The target is a SiaC family regulatory phosphoprotein domain-containing protein from Cytophagales.

Target sequence: MLRPLHLERKPDTPAVKFDLNGTLSVAGRSLPENAESFYKPLIDWVDRYADTAEPAVTVLTIELEYFNSSSVKQILMILLKLEELHRKEGKEVQVIWSYNQDDELMEMKGREMESLIDLPFSMQAYSL

Starting nanobody, numbered sequentially along the chain: EVQLVESGGGLVQAGGSLRLSCVASGITSNGNNQAWYRQPPGNERDWVATIILEFPIYADSVKGRFTVSRDNAKNTLYLQMNSLEPEDTATYYCWDRKNKIWGQGTLVTVSS

In silico complex, binder last:
């Protein structure tokens, strides 16, 4: 039986809150020493969730202050799994890309992800 | 109209190798949006490998044995399958994510 996945934020790894009600979030900084190892539980969780998802709507919020190049592949893997869910009858997935309004690079990275992934993105600027 | 045609399937002994090809034709193929799936006999279609942008991404069951690649000049997606096992027996399909189009499939049979 799938259970919620919650990881606390650390200086170099993001907070994670993946709930069975379809509210998913990743927030903080992604500079893991081994990105594959850090993200494997997240990818495995999403894979199981996409197979058995009960909610009609899933919302993934990505609010990263920074992520390194090794994290790019892992984030794409999560998004691709959610693409498969989005294609299922009666299912919808939405991505919220949340970024500091002054961080033009992070905004551009979100738009690049949007162009690669067949999911609706909502680009959400915030101020500090 | 985008059309995908797989080839390269056949009968091979365990431990052997095969290379599958998926040729795309039509107005919108660019290769960054294509994947390999497989359907074992009597089972659902399972994801095998995806190439997105320049990242090859693999299912755990094939990692280290299979290699996905693309020749953009030939508009062809490849799946090099090494160290084949009987459980790799399946019909292999090419999928285009943007156009939501499947190929017709190519049968791979791995005998023990």
């Amino acid at each position: 039986m799938l259970r919620p996945l919650h990881l606390e934020r650390k200086p170099d790894t993001p907070a994670v809150k993946f709930d069975l009600n379809g509210t998913l979030s990743v927030a903080g900084r992604s500079l893991p020493e081994n990105a594959e190892s850090f993200y494997k539980p997240l990818i495995d969780w999403v894979d199981r969730y996409a197979d058995t998802a009960e909610p009609a709507v899933t919302v993934l919020t990505i609010e990263l202050e920074y992520f390194n190049s090794s994290s790019v592949k892992q984030i794409l893997m999560i998004l691709l799994k959610l693409e498969e869910l989005h294609r299922k009858e009666g299912k919808e997935v939405q991505v919220i890309w949340s970024y500091n309004q002054d961080d033009e690079l992070m905004e551009m990275k979100g738009r690049e992800m949007e162009s690669l992934i067949d999911l609706p993105f909502s680009m959400q600027a915030y101020s500090l | 109209e985008v059309q995908l045609v797989e080839s390269g399937g056949g009968l091979v002994q365990a431990g052997g190798s095969l290379r599958l090809s998926c040729v795309a034709s039509g107005i919108t193929s660019n290769g960054n949006n294509q994947a390999w799936y497989r359907q074992p006999p009597g089972n659902e279609r399972d994801w095998v490998a995806t190439i997105i942008l320049e990242f090859p991404i693999y299912a755990d069951s094939v990692k280290g044995r299979f290699t996905v690649s693309r020749d953009n000049a030939k508009n062809t997606l490849y799946l090099q399958m090494n160290s084949l096992e009987p459980e790799d027996t399946a019909t292999y399909y090419c999928w285009d994510r943007k156009n939501k189009i499947w190929g017709q499939g190519t049968l791979v049979t791995v005998s023990s």

All structures and outcomes here are computed predictions, with no assay behind them.

## Round 1: R97T/K100S

In the R97T/K100S variant, predicted binding is far weaker than in the starting design. In the binder's CDR3, R97 had packed against target L80, formed a salt bridge with E83 and hydrogen-bonded to the L116 backbone, while K100 paired with target D118. The variant cannot be placed reliably. Short, neutral side chains can form neither salt bridge, though the loss cannot be assigned to either mutation.

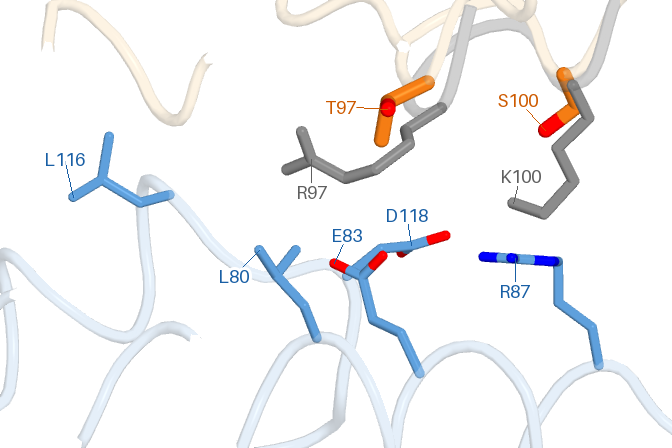
R97T/K100S overlaid on the earlier pose near target L80, E83, L116 and D118, with old side chains gray, new ones orange and target residues blue. In every panel, a dashed line is a polar contact in that particular model; the text counts only contacts that most of the models share.

## Round 2: I52L

For I52L, the model expects binding to fall. I52, in CDR2, rests on target L76 and L80, and the leucine variant has no dependable pose. Both side chains are hydrophobic and equal in size, so the position of the branch may matter.

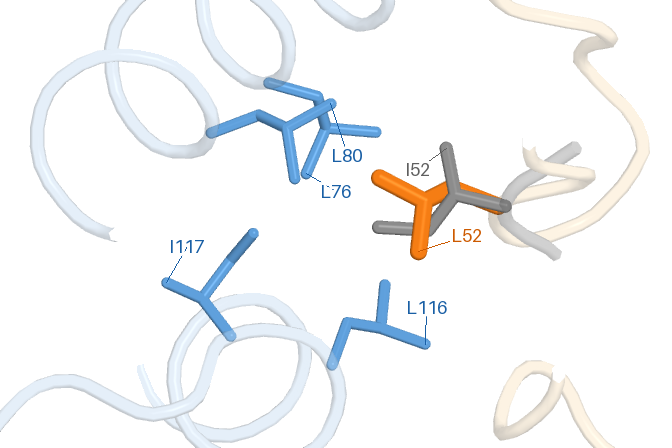
I52L beside target L76, L80, L116 and I117.

## Round 3: I57F/R97H

In silico, the affinity of I57F/R97H improves greatly over the starting design. In CDR2, I57 touched only target M77, whereas F57 spreads across K73, L76, M77 and L80. H97 packs against target D118, giving up arginine's contacts, and binder P56 loses its backbone hydrogen bond to target K73. Broader hydrophobic coverage is a plausible source of the gain, but neither mutation is tested alone. Both are carried forward.

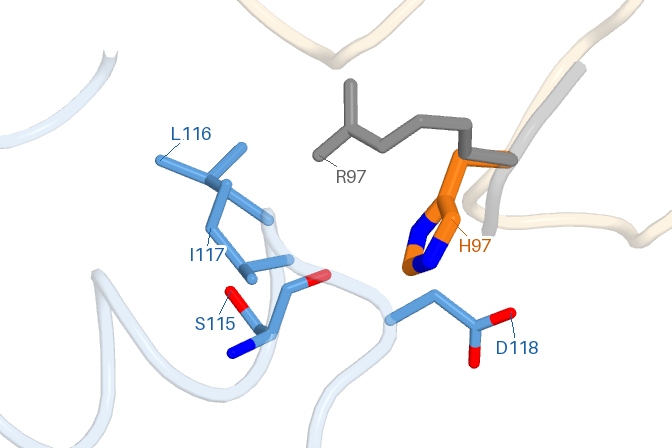
R97H near target S115, L116, I117 and D118, with the old binder overlaid on the new pose.

## Round 4: L53Y/K100L

Against the best design so far, L53Y/K100L loses on predicted affinity. In CDR2, Y53 keeps leucine's packing on target L116 and adds packing and a hydrogen bond with E112. K100 only grazed target D118, and L100 has no stable contact. Losing a positive charge near that aspartate may outweigh the additions, or tyrosine may carry its own cost.

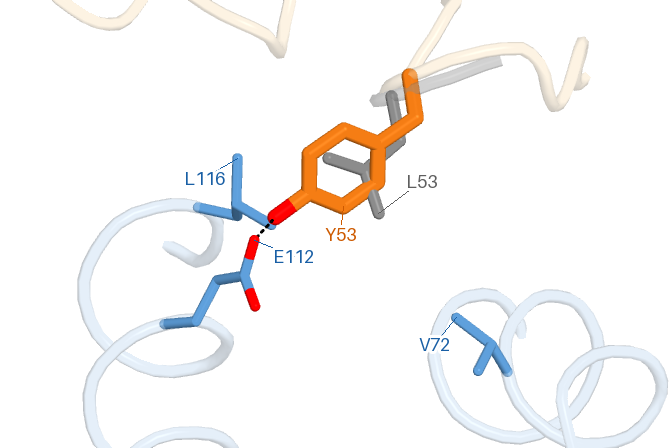
L53Y beside target V72, E112 and L116.

## Round 5: F55Q

With F55Q, modelled binding is much weaker than in the best design so far. The CDR2 residue F55 lies against target V72 and K73, and with glutamine the binding geometry becomes uncertain. A flexible amide probably cannot replace a flat ring against valine and the hydrocarbon part of lysine.

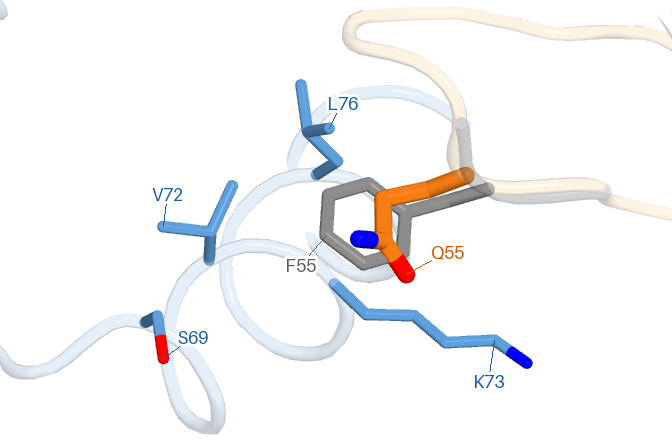
F55Q beside target S69, V72, K73 and L76.

## Round 6: I52M/F55D

For I52M/F55D, binding is expected to fall sharply. I52 had packed against target L76, L80 and L116, and F55 against V72 and K73; the variant yields no trustworthy pose. Removing the ring again is a likely cause, despite aspartate's potential to pair with lysine, although methionine may also contribute.

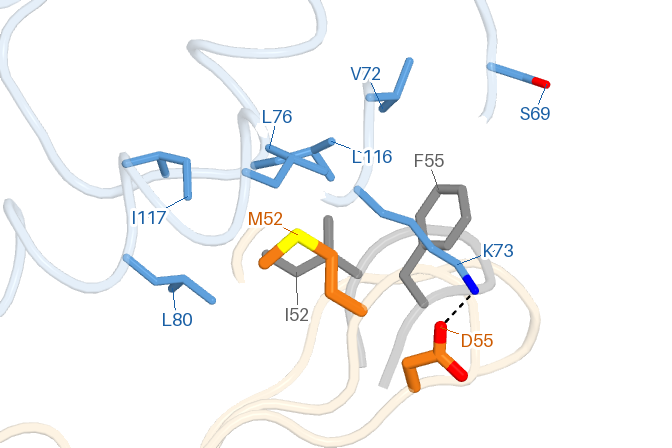
I52M/F55D near target V72, K73, L76, L80 and L116.

## Round 7: N32R/I52L

The computed affinity of N32R/I52L declines steeply relative to the best design so far. In CDR1, N32 only brushed target L116, while R32 packs on it and forms a salt bridge with E112. L52 keeps isoleucine's partners, and binder L53 also reaches target E112. These contacts do not explain the decline, though I52L was also unfavorable alone.

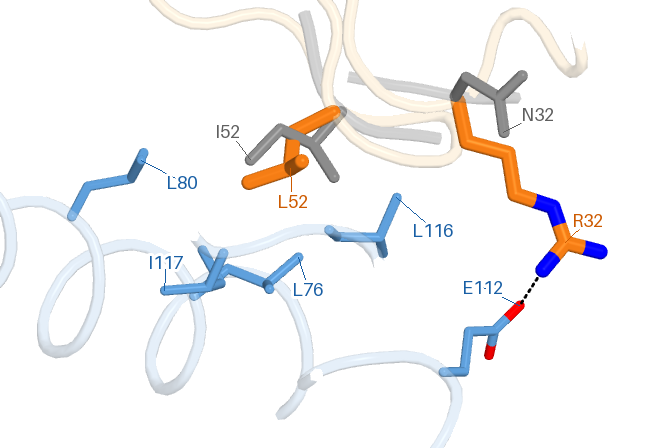
N32R/I52L near target L76, L80, E112 and L116.

## Round 8: N30E/N32Q

Against the best design so far, N30E/N32Q wins on predicted affinity. Neither asparagine nor glutamate at CDR1 position 30 holds a lasting contact, and Q32 skims target L116 just as N32 did. The contacts offer no reason for the gain. Both mutations are kept.

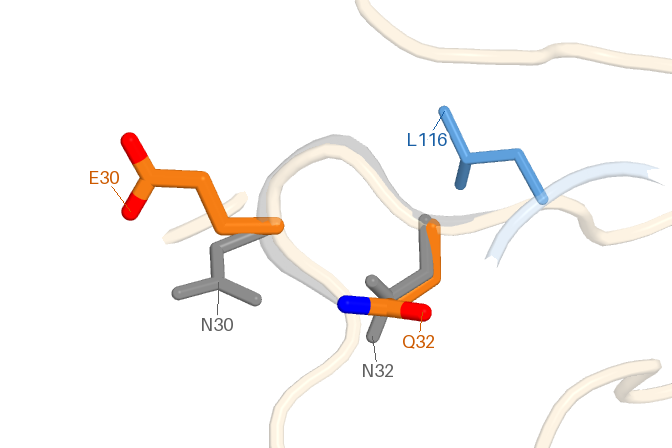
N30E/N32Q with target L116.

## Round 9: L53V/K100Y

In the L53V/K100Y variant, predicted binding is far weaker than in the best design so far. L53 had packed on target L116 and K100 had formed a salt bridge with D118, but the variant has no reliable pose. Valine has less reach and tyrosine lacks the charge, so either could be responsible.

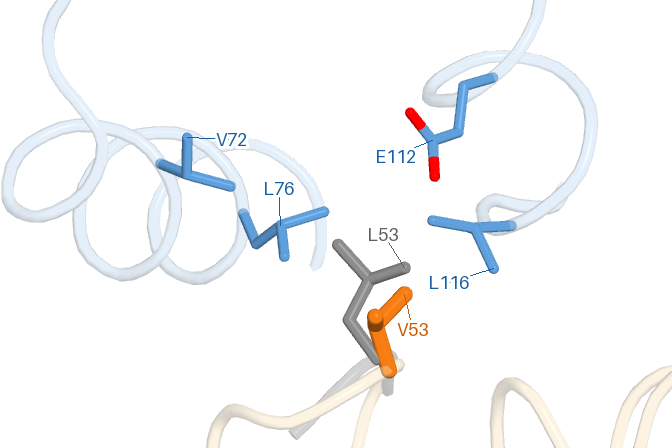
L53V beside target V72, L76, E112 and L116.

## Round 10: N33R

For N33R, the model expects binding to rise. In CDR1, N33 hydrogen-bonded to the backbone of target L116. R33 retains that bond, packs on L116 and forms a salt bridge with E83, the partner R97 once held. Binder H97 gains a hydrogen bond to target D118, while F55 loses contact with L76. Arginine's length and charge appear to let it engage E83 and L116 together. N33R is carried forward.

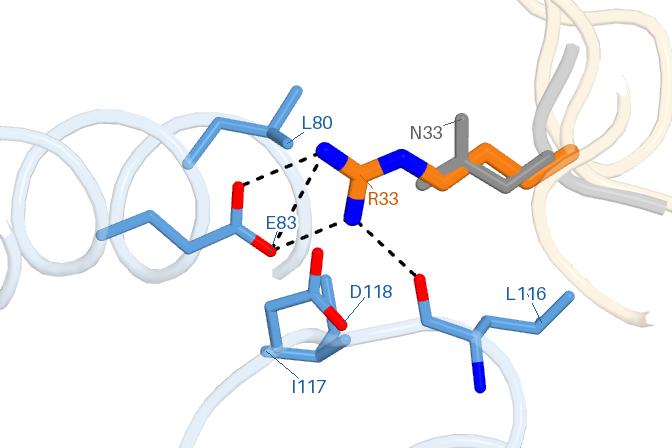
N33R beside target L80, E83, L116 and D118.

## Round 11: R33H

In silico, the affinity of R33H drops far below that of the best design so far. H33 preserves the packing and backbone hydrogen bond at target L116 but loses the E83 salt bridge. Binder H97 also loses its hydrogen bond to target D118, and F55 regains L76. Histidine is shorter and mostly neutral, which points to the importance of the charge pair.

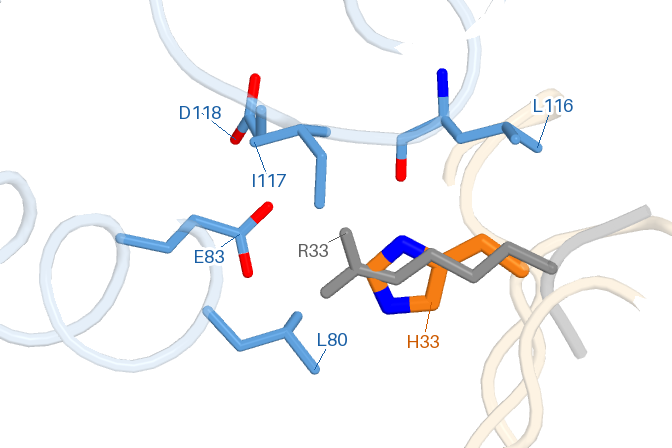
R33H beside target L80, E83, L116 and D118.

## Round 12: F55Y

Against the best design so far, F55Y ties on predicted affinity. Y55 keeps the packing on target V72 and K73 and adds a hydrogen bond to the S69 backbone, while binder P56 regains its backbone bond to target K73. The ring seems to be what counts, with no clear benefit from the hydroxyl. F55 stays.

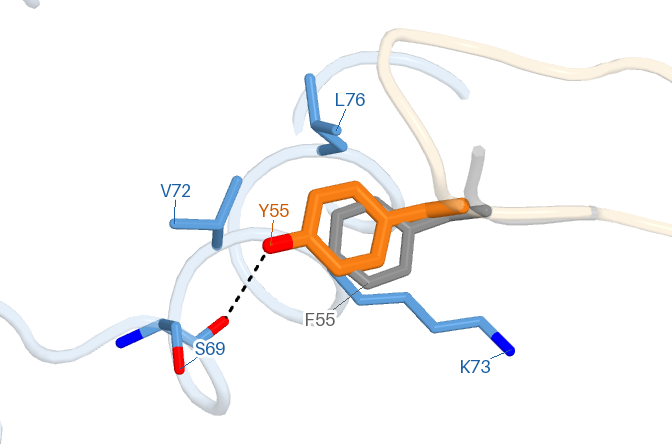
F55Y beside target S69, V72, K73 and L76.

## Round 13: I52T

With I52T, modelled binding is weaker than in the best design so far. T52 still touches target L76 and L116 but no longer L80, although binder L53 picks up target L76 and E112. Threonine branches like isoleucine but is smaller and polar, and probably fills this leucine-lined site less well.

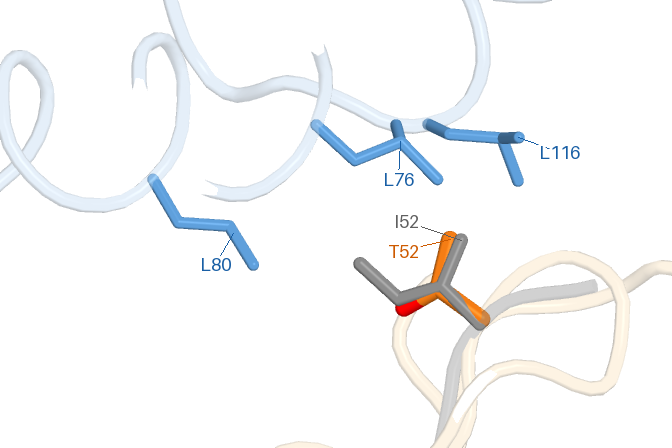
I52T beside target L76, L80 and L116.

## Round 14: R33Y

For R33Y, binding is expected to fall sharply. Y33 packs on target L80 and hydrogen-bonds to E83, but gives up the salt bridge and its hold on L116. Binder I52 and H97 also lose target L116, and F57 loses L76, while F55 gains L76 and P56 a backbone bond to K73. A neutral bond to E83 appears insufficient, and the bulky ring may disturb nearby packing.

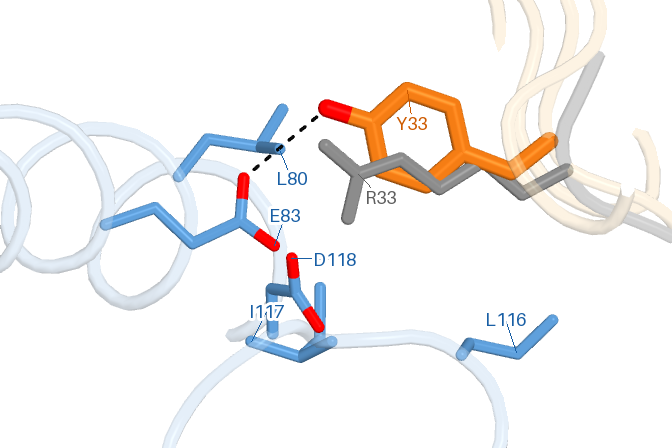
R33Y beside target L80, E83, L116 and D118.

## Round 15: Q32V/L53F

The computed affinity of Q32V/L53F is on par with the best design so far. V32 packs on target L116, which glutamine only skimmed, and F53 extends from L116 to L76 and E112. Binder I52 meanwhile loses target L116, so the packing may simply be redistributed. Neither mutation is kept.

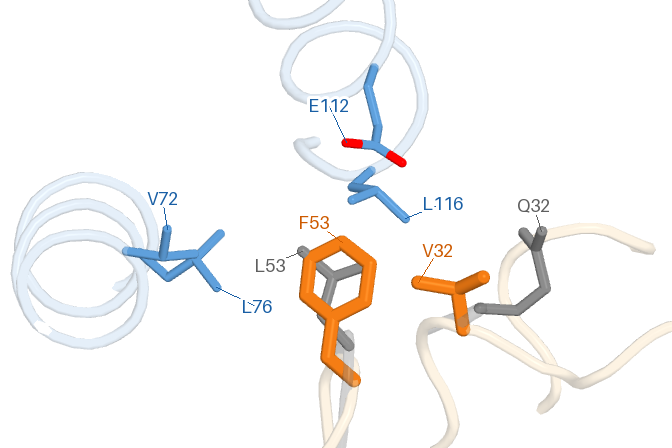
Q32V/L53F near target V72, L76, E112 and L116.

## Round 16: P56D/F57S

Against the best design so far, P56D/F57S loses heavily on predicted affinity. In CDR2, P56 lightly touched target K73 and F57 covered K73, L76, M77 and L80; neither replacement makes a stable contact. Binder I52 also loses target L80, and H97 loses L116. Removal of the large ring is the likelier cause, though it is not isolated.

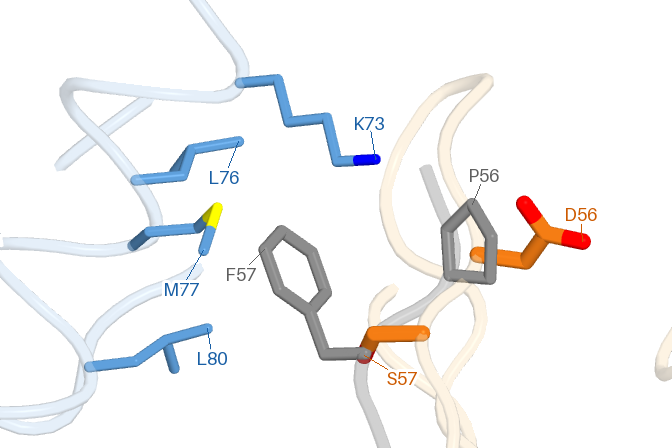
P56D/F57S near target K73, L76, M77 and L80.

## Round 17: K100R

In the K100R variant, predicted binding is about as strong as in the best design so far. Arginine forms the same salt bridge with target D118 as lysine, suggesting that either positive side chain serves. K100 stays.

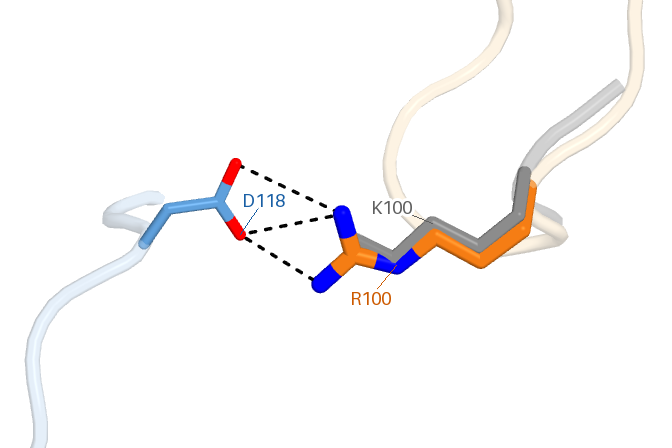
K100R beside target D118.

## Round 18: P56E

For P56E, the model expects binding to hold. Proline's marginal contact with target K73 gives way to a backbone hydrogen bond, and binder F55 regains target L76. The glutamate forms no salt bridge, so its charge seems to add little. P56 stays.

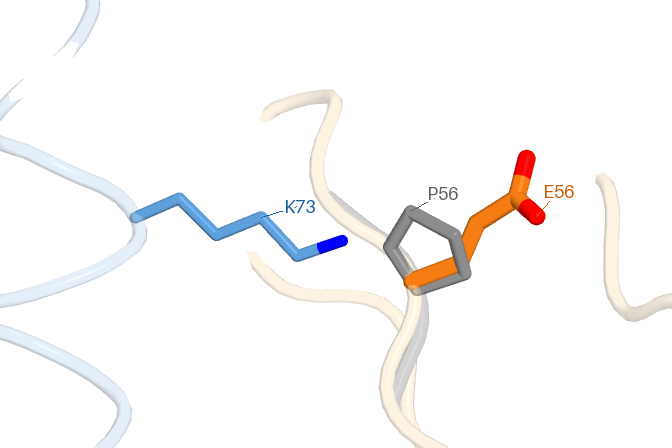
P56E beside target K73.

## Final design and target preferences

The best design overall carries N30E/N32Q/N33R/I57F/R97H. Its modelled interface is confident, and its predicted binding is far stronger than that of the starting nanobody.

Final sequence: EVQLVESGGGLVQAGGSLRLSCVASGITSEGQRQAWYRQPPGNERDWVATIILEFPFYADSVKGRFTVSRDNAKNTLYLQMNSLEPEDTATYYCWDHKNKIWGQGTLVTVSS

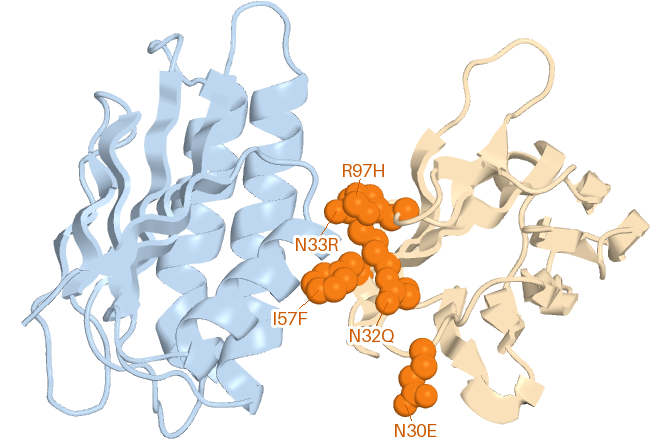
The final complex, with the target pale blue, the binder pale orange and side chains that differ from the start as orange spheres.

The predictions favor hydrophobic coverage of the target's helical surface at V72, K73, L76, M77, L80 and L116, supplied mainly by CDR2. On the binder, this means isoleucine at 52, phenylalanine or tyrosine at 55 and phenylalanine at 57. Leucine suits 53, where phenylalanine is tolerated alongside Q32V, and 56 accepts proline or glutamate.

They also favor positive charges facing the target's acidic residues: arginine at binder position 33, spanning target E83 and the L116 backbone, and lysine or arginine at 100, opposite target D118. Binder H97 adds contacts to target L116 and D118. The binder's E30/Q32 pair is favored without an evident structural reason.

The changes to avoid are leucine or threonine at 52, nonaromatic polar residues at 55 and replacement of R33. Removing the ring at 57 or the charge at 100 also looks unfavorable, though each is tested only with a second mutation. New contacts to target E112 or S69 bring no predicted gain in the variants that make them.